Interviewer: The target is UPF0102 protein HQ494_13995, from Alphaproteobacteria: MAPTAKPAKQKAWRLGHVAELFATWRLRLKGYRIITRRFRSRVGEIDIIARRGDVLVFIEVKARRDAATAAHAISARQKRRITRTAQVFVQAHPSLALMDQRFDAILVSPRRWPVHLVDAWRPGL

The starting nanobody, numbered sequentially along its chain, is: QVQLVESGGGLVQPGRSLRLSCAASGYTISTYRVAWYRQAPGKQRELVASITMFGVTKYADSVKGRFTISRDNGKNTVYLQMNSLKPEDTAVYYCNVPRDDYWGQGTQVTVSS

Computed backbone of the complex, before any changes:
């Protein structure tokens, strides 16, 4: 019989969910439409996929205590994984395939406004 | 300073081919959607072809099967291969990066006997 709760795992899940909710709220205020969240493929996962106008945006959400360095902390391996996953998404969604693609980061910290880093990296650079 | 430079235009007979190039300088175009537009005298500018950063292409119906857009990110260049040219293809052809609204100066293509 499982215990009534696994506080550390459920607490970590709720904290990540709260960060994602703040990120989606921030995006909607800026006029983005959320297409999907936590898109998974064999090659990786993307936290949020959104659009605004003719731009399809693949977004990494970072829950950080110090937002000043978070965008620089996205490793080259992580960038490649997100890019490959974005290609899988585009192949599965032909109606979105002709849009411009952009990779953003959203930094979420306790008691601070989410920071949206537009065009946080470019694949192959 | 960002610059898009089109080349490869000229005067050709119907049924012949031309290859247009759009070379970018001042920035890297590999992460951008790039488009070719054309404008004939007295007509509105129309989309001919576009290519996304992932290589997904779109063509105007009037050029499907005859024109091919491609990119060479190592040379920071986008190409338009134009086969089976018709007099109706006569226009100034422009290279464009839609996201940042960058335009080249255009290159003239004239298809005439």
């Amino acid at each position: 019989m499982a215990p009534t709760a696994k506080p550390a795992k459920q607490k970590a899940w709720r904290l990540g969910h709260v960060a994602e909710l703040f990120a989606t709220w921030r995006l909607r205020l800026k006029g983005y439409r959320i297409i999907t969240r936590r898109f998974r493929s064999r090659v990786g996962e993307i936290d949020i996929i959104a659009r605004r106008g003719d731009v399809l945006v693949f977004i990494e959400v970072k829950a950080r205590r110090d937002a000043a360095t978070a965008a620089h902390a996205i490793s080259a391996r992580q960038k490649r994984r997100i890019t490959r996953t974005a290609q899988v998404f585009v192949q599965a969604h032909p109606s979105l395939a002709l849009m411009d693609q952009r990779f953003d980061a959203i930094l979420v910290s306790p008691r601070r406004w989410p920071v949206h880093l537009v065009d946080a990296w470019r694949p192959g650079l | 300073q960002v610059q898009l430079v089109e080349s490869g235009g000229g005067l050709v007979q119907p049924g012949r081919s031309l290859r247009l190039s759009c070379a970018a300088s001042g920035y890297t175009i590999s992460t951008y959607r790039v488009a070719w537009y054309r404008q004939a005298p007295g007509k509105q500018r129309e989309l001919v072809a576009s290519i996304t950063m992932f290589g997904v292409t779109k063509y105007a119906d009037s050029v499907k099967g005859r024109f091919t857009i491609s990119r060479d990110n190592g040379k920071n260049t986008v190409y338009l291969q134009m086969n089976s040219l018709k007099p109706e293809d006569t226009a100034v052809y422009y290279c464009n990066v839609p996201r940042d609204d960058y335009w080249g100066q255009g290159t003239q293509v004239t298809v005439s006997s």

Designer: Every structure and binding effect here is a computed estimate, not a measurement.

Interviewer: Does T31->Y, in CDR1, raise, lower or preserve predicted binding?

Designer: It lowers it. The binder's T31 rests against target R122 and P123. Tyrosine keeps P123 and reaches T83 and G124 but leaves R122, so the ring may be too bulky to sit where threonine does.

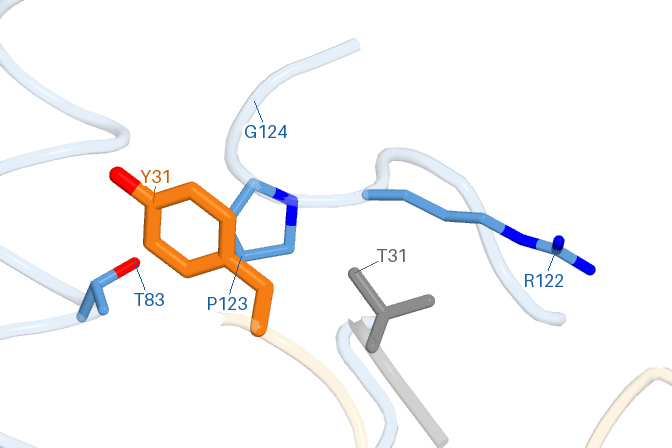
T31->Y beside target T83, R122, P123 and G124, with the old side chain gray, the new one orange and target residues blue. Dashes in these pictures mark polar contacts in a single prediction; the text goes by what most predictions agree on, which may be fewer bonds.

Interviewer: Does F54->Y, in CDR2, make this a weaker binder?

Designer: Yes, far weaker in the prediction. Phenylalanine nestles among target A86, Q87, V90 and Q101, while the tyrosine variant has no reliable placement. The added hydroxyl probably suits this partly hydrophobic site poorly.

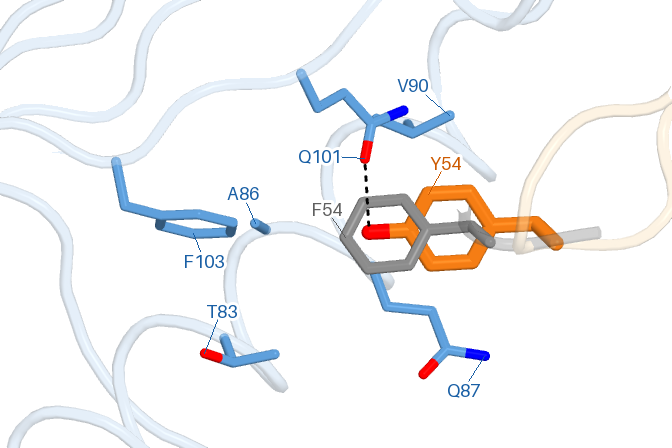
F54->Y with target A86, Q87, V90, Q101 and F103.

Interviewer: Where does Y32->D stand relative to the baseline, our best design so far?

Designer: Level with it, as modelled. This CDR1 tyrosine leans on target R122 and hydrogen-bonds to it, whereas aspartate forms a salt bridge. One polar partner seems to replace another adequately, and we keep tyrosine.

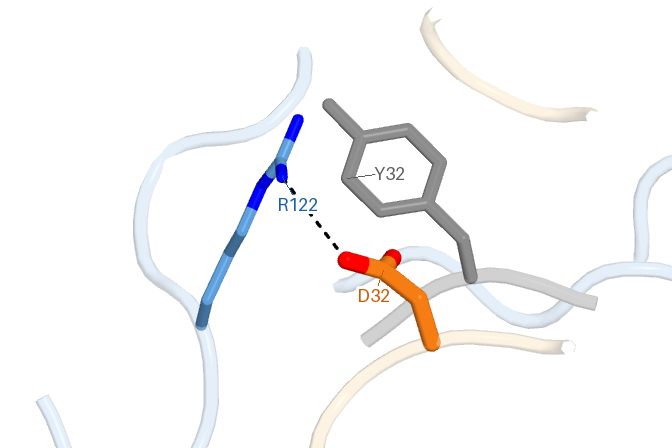
Y32->D with target R122.

Interviewer: Which better describes Y27->L, stronger or weaker?

Designer: Stronger, by prediction, and it becomes the baseline. Neither residue makes steady target contact. Elsewhere, binder T31 gains a hydrogen bond to target R122 and binder R99 meets target V55, while binder M53 loses target F103. The effect may be indirect, through the shape of CDR1.

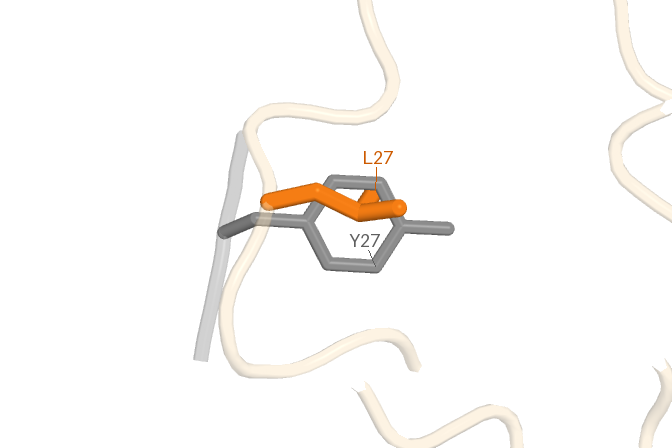
Y27->L, with no target residue near enough to draw.

Interviewer: Is the V56->I variant a stronger binder?

Designer: No, it is expected to bind about as well. In CDR2, valine touches target A97 and L98, and isoleucine only A97. The extra carbon brings no evident benefit, so valine stays.

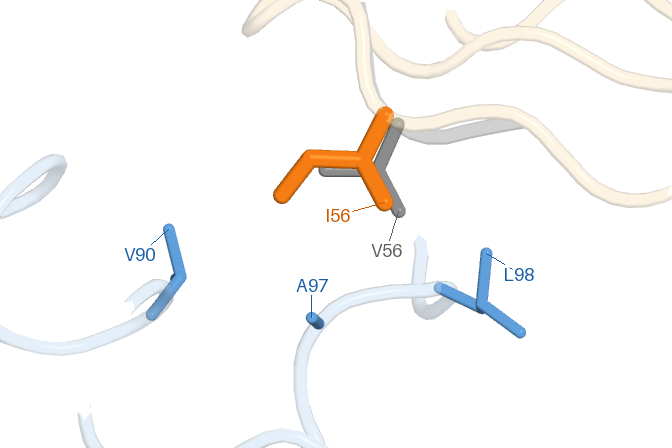
V56->I with target V90, A97 and L98.

Interviewer: If T28->D/T52->G were the only difference from the baseline, would binding remain the same?

Designer: No, computed binding would decrease. In CDR1, aspartate only grazes target L125, which threonine lies against. In CDR2, glycine gives up threonine's contact with target L98. Either loss of packing could matter, and the pair doesn't separate them.

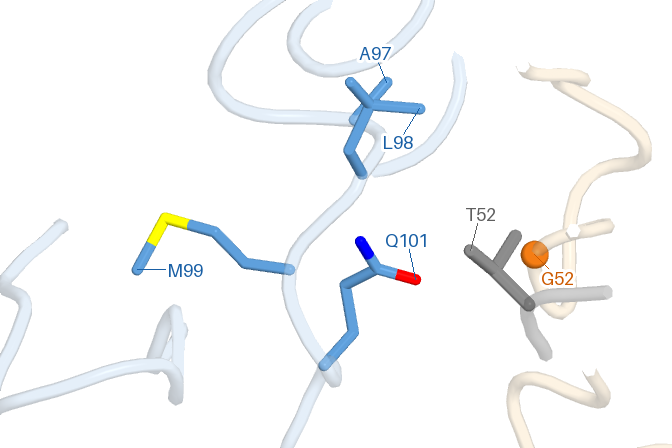
T52->G with target A97, L98, M99 and Q101.

Interviewer: What does M53->L do to binding?

Designer: It preserves it, in the model. This CDR2 methionine spans target Q101 and P123, while the shorter leucine reaches only Q101. The P123 contact seems dispensable here, but with no gain we retain methionine.

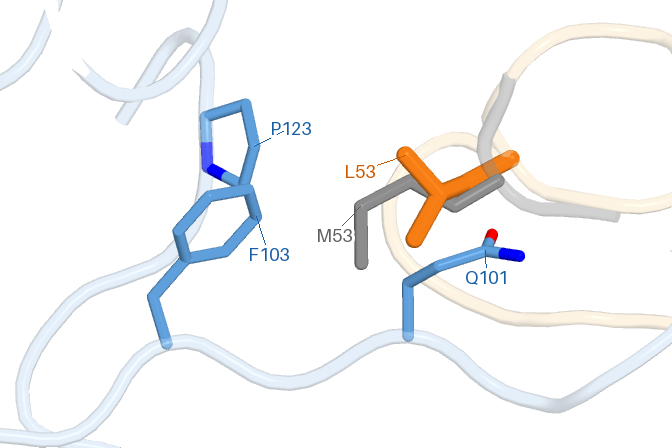
M53->L with target Q101, F103 and P123.

Interviewer: Does R33->K, in CDR1, weaken the binder?

Designer: No, it is predicted to strengthen it, and we carry it forward. Lysine keeps arginine's salt bridge to target D54, its hydrogen bond to the L98 backbone and its own backbone's bond to target D100. It drops the salt bridge to that D100, which binder R99 picks up along with a hydrogen bond to the target's Q101 backbone. Binder M53 also regains target F103. The smaller lysine may leave R99 room to settle.

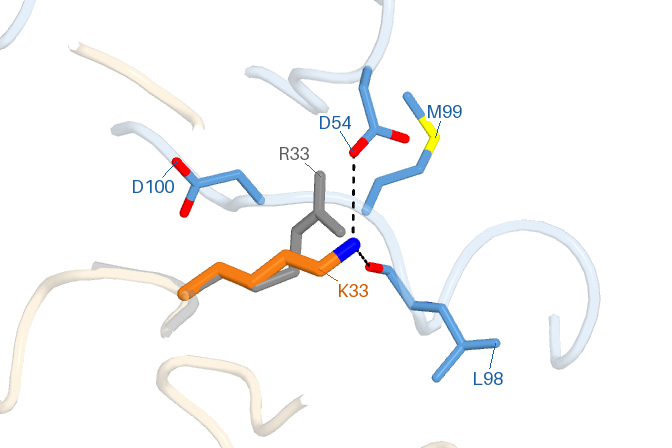
R33->K with target D54, L98, M99 and D100.

Interviewer: How does K58->G/D100->F, both on the binder, compare with the baseline?

Designer: It comes out ahead in the prediction and is the new baseline. In CDR2, glycine nearly abandons lysine's contact with target L98. In CDR3, neither aspartate nor phenylalanine steadily touches the target. Binder F54 gains target F103, but the contacts don't reveal which edit helps.

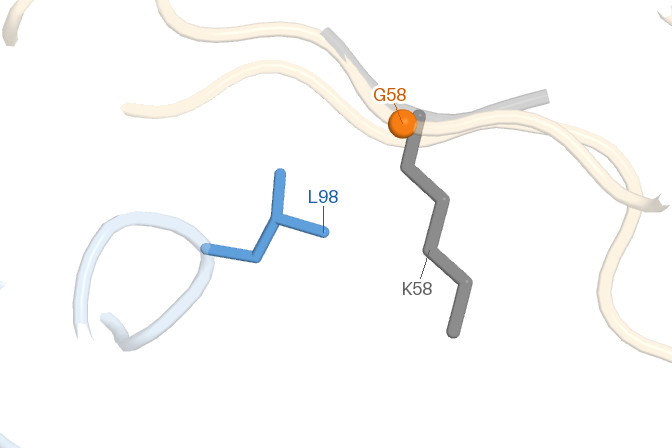
K58->G with target L98.

Interviewer: Is F54->L/R99->N better described as stronger or weaker?

Designer: Far weaker, as computed. Leucine keeps phenylalanine's neighbours, adding target F58 and a backbone hydrogen bond to Q101. In CDR3, asparagine trades arginine's salt bridge with target D100 for a hydrogen bond and loses target Q101 and R102. Binder Y32 and K33 also lose hydrogen bonds. I suspect the lost arginine, though either edit could be responsible.

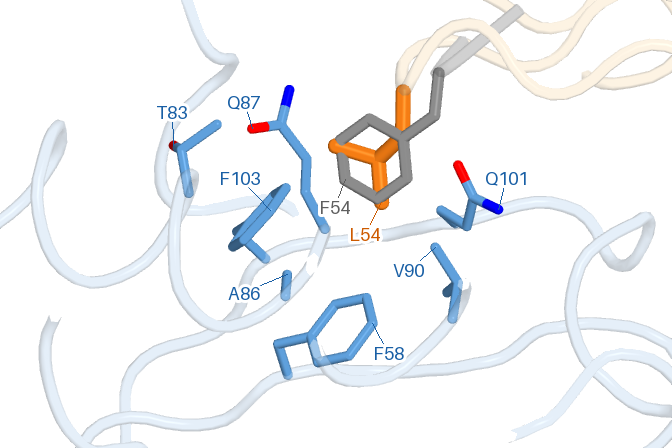
F54->L with target F58, A86, V90, Q101 and F103.

Interviewer: Does R99->K alone give a stronger binder?

Designer: No, a weaker one is predicted. Lysine leaves target D100, Q101 and R102 for a salt bridge with D119, close to the like charge of R122. The hydrogen bonds from binder Y32 to target R122 and from the binder's K33 backbone to target D100 disappear. Charge alone seems insufficient, probably because arginine's broad tip can bond in several directions.

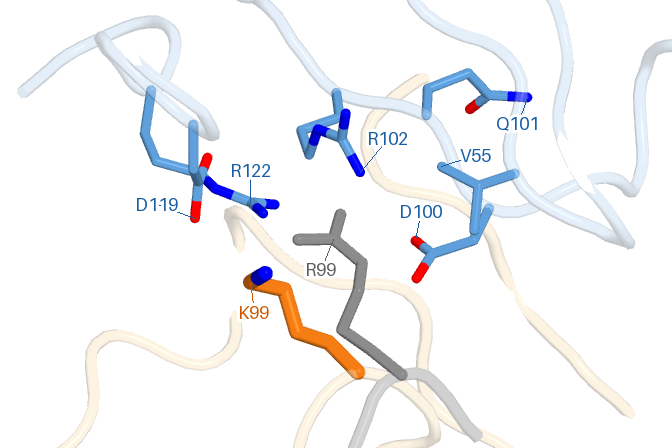
R99->K with target D100, Q101, R102, D119 and R122.

Interviewer: With K33->N as the only change, would binding stay the same?

Designer: No, it is expected to fall. Asparagine hydrogen-bonds to target D100 and the M99 backbone, in place of lysine's bond to the L98 backbone. Binder R99 loses its salt bridge, and binder F54 loses target F103. A short, neutral side chain apparently supports this network less well.

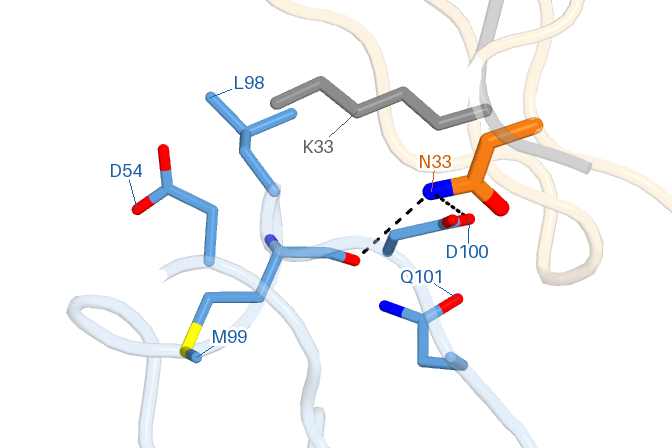
K33->N with target D54, L98, M99 and D100.

Interviewer: Does F54->Y/G58->L raise, lower or preserve binding?

Designer: It lowers predicted binding sharply. The baseline has phenylalanine seated by target V90 and F103 and glycine skimming L98, but this variant cannot be placed with confidence. Tyrosine alone does the same in the starting design, so it is the likelier cause.

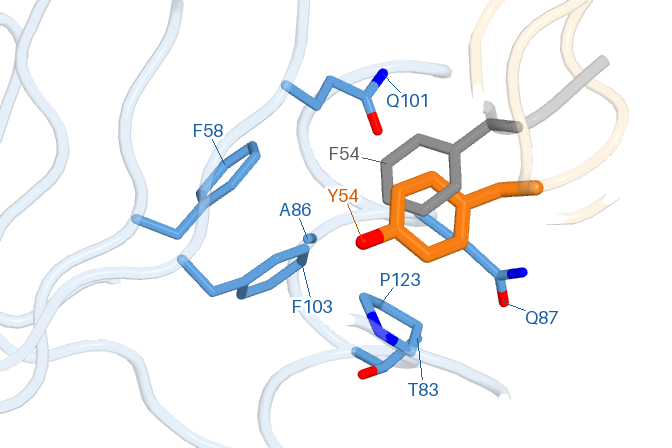
F54->Y with target F58, A86, Q87, Q101 and F103.

Interviewer: Does T57->H make the binder weaker?

Designer: No, modelled binding is essentially unchanged. Both residues merely brush target L98 from CDR2, so this position seems peripheral. Threonine stays.

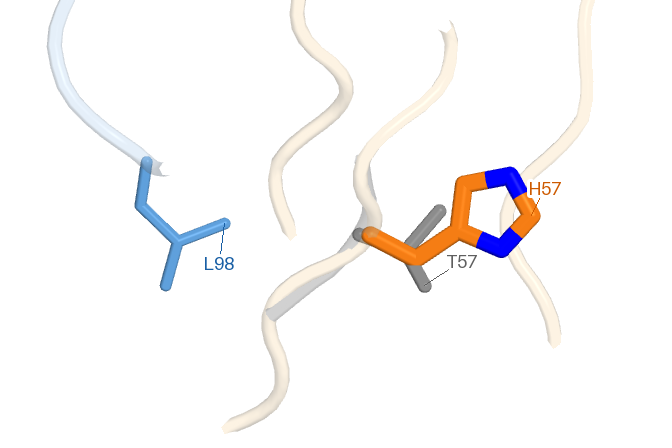
T57->H with target L98.

Interviewer: Where does T31->I/T52->R stand against the baseline?

Designer: Far behind, in the prediction. The threonines lie against target R122 and L98 respectively, and replacing both leaves no trustworthy binding arrangement. A long, charged arginine may crowd L98, but isoleucine could share the blame.

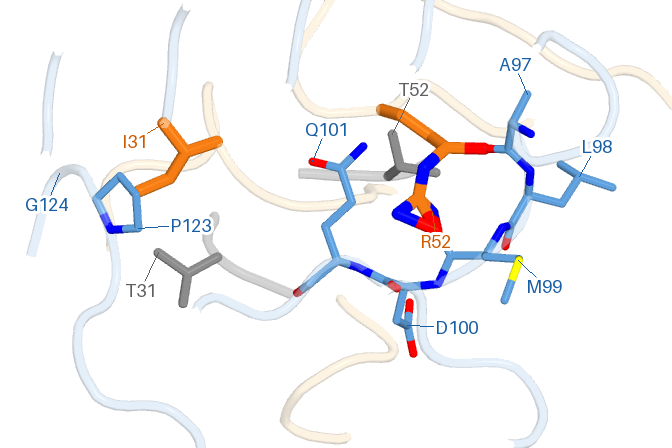
T31->I/T52->R with target L98, M99, Q101, P123 and G124.

Interviewer: Would you call T31->R stronger or weaker?

Designer: Weaker, by computation. Arginine touches target R122 just as threonine does, so the contacts don't explain it. Bulk, as with tyrosine, or repulsion between the positive charges is plausible.

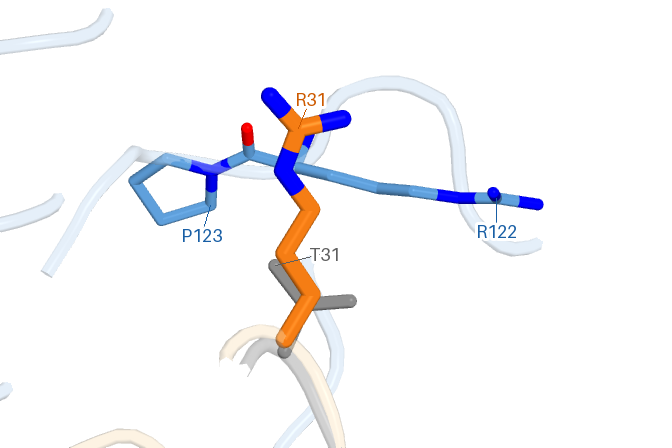
T31->R with target R122 and P123.

Interviewer: Is T31->N a stronger binder?

Designer: No, it is predicted to bind about as well. Asparagine keeps target R122 and adds a hydrogen bond to the G124 backbone. Small, neutral, polar residues seem to fit here, and we keep threonine.

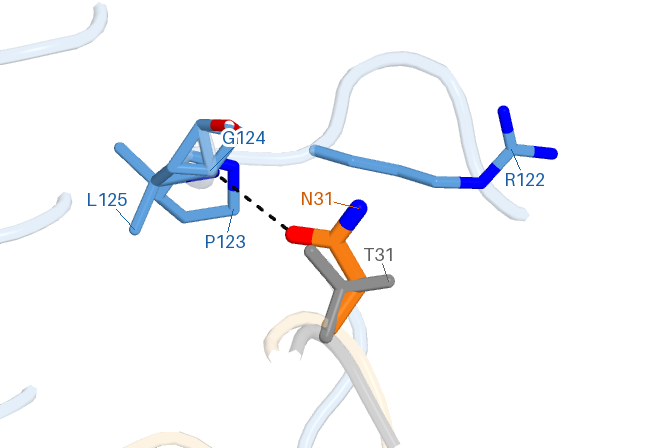
T31->N with target R122, P123, G124 and L125.

Interviewer: If only S30->F changed, would binding remain the same?

Designer: Yes, about the same in the model. This CDR1 serine has no steady target contact, and phenylalanine only skims target P123, G124 and L125, probably too lightly to matter. Serine stays.

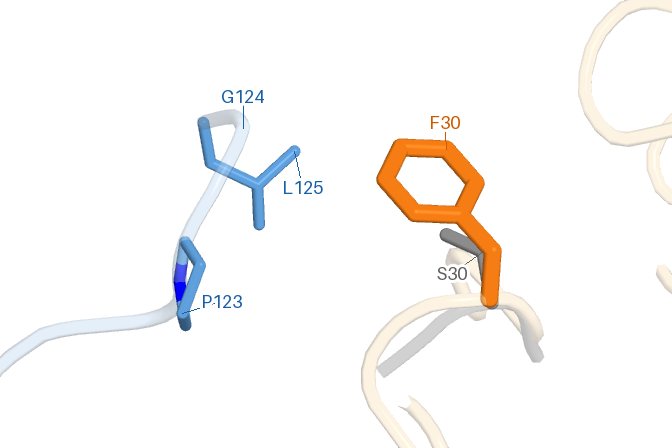
S30->F with target P123, G124 and L125.

Interviewer: Which design is best overall?

Designer: The one carrying Y27->L/R33->K/K58->G/D100->F, which has a confidently modelled interface and is predicted to bind far better than the start: QVQLVESGGGLVQPGRSLRLSCAASGLTISTYKVAWYRQAPGKQRELVASITMFGVTGYADSVKGRFTISRDNGKNTVYLQMNSLKPEDTAVYYCNVPRFDYWGQGTQVTVSS

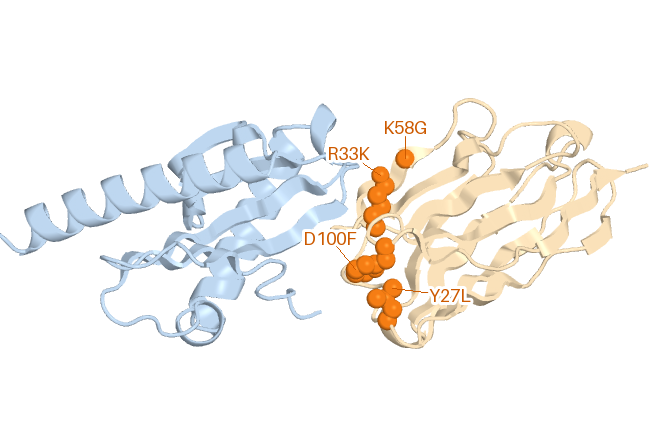
The final complex, with the target pale blue, the binder pale orange and side chains that differ from the start as orange spheres.

Interviewer: What does this target want from a binder?

Designer: The predictions favor phenylalanine at binder position 54, against target A86, Q87, V90, Q101 and F103, with methionine or leucine next door at 53. Around target D100, they favor lysine at binder 33 to hold the target's L98 backbone, and arginine at binder 99 to supply the salt bridge and hold the Q101 backbone.

Facing target R122, they favor a small polar residue at binder 31 and a bonding partner at 32. Threonine at 52 is the cautious choice beside target L98. Leucine at 27 and the pairing of glycine at 58 with phenylalanine at 100 also help predicted binding, perhaps indirectly.

On the binder, they argue against tyrosine at 54, tyrosine or arginine at 31, asparagine at 33 and lysine at 99. Extra bulk at 30, 56 or 57 brings no predicted gain.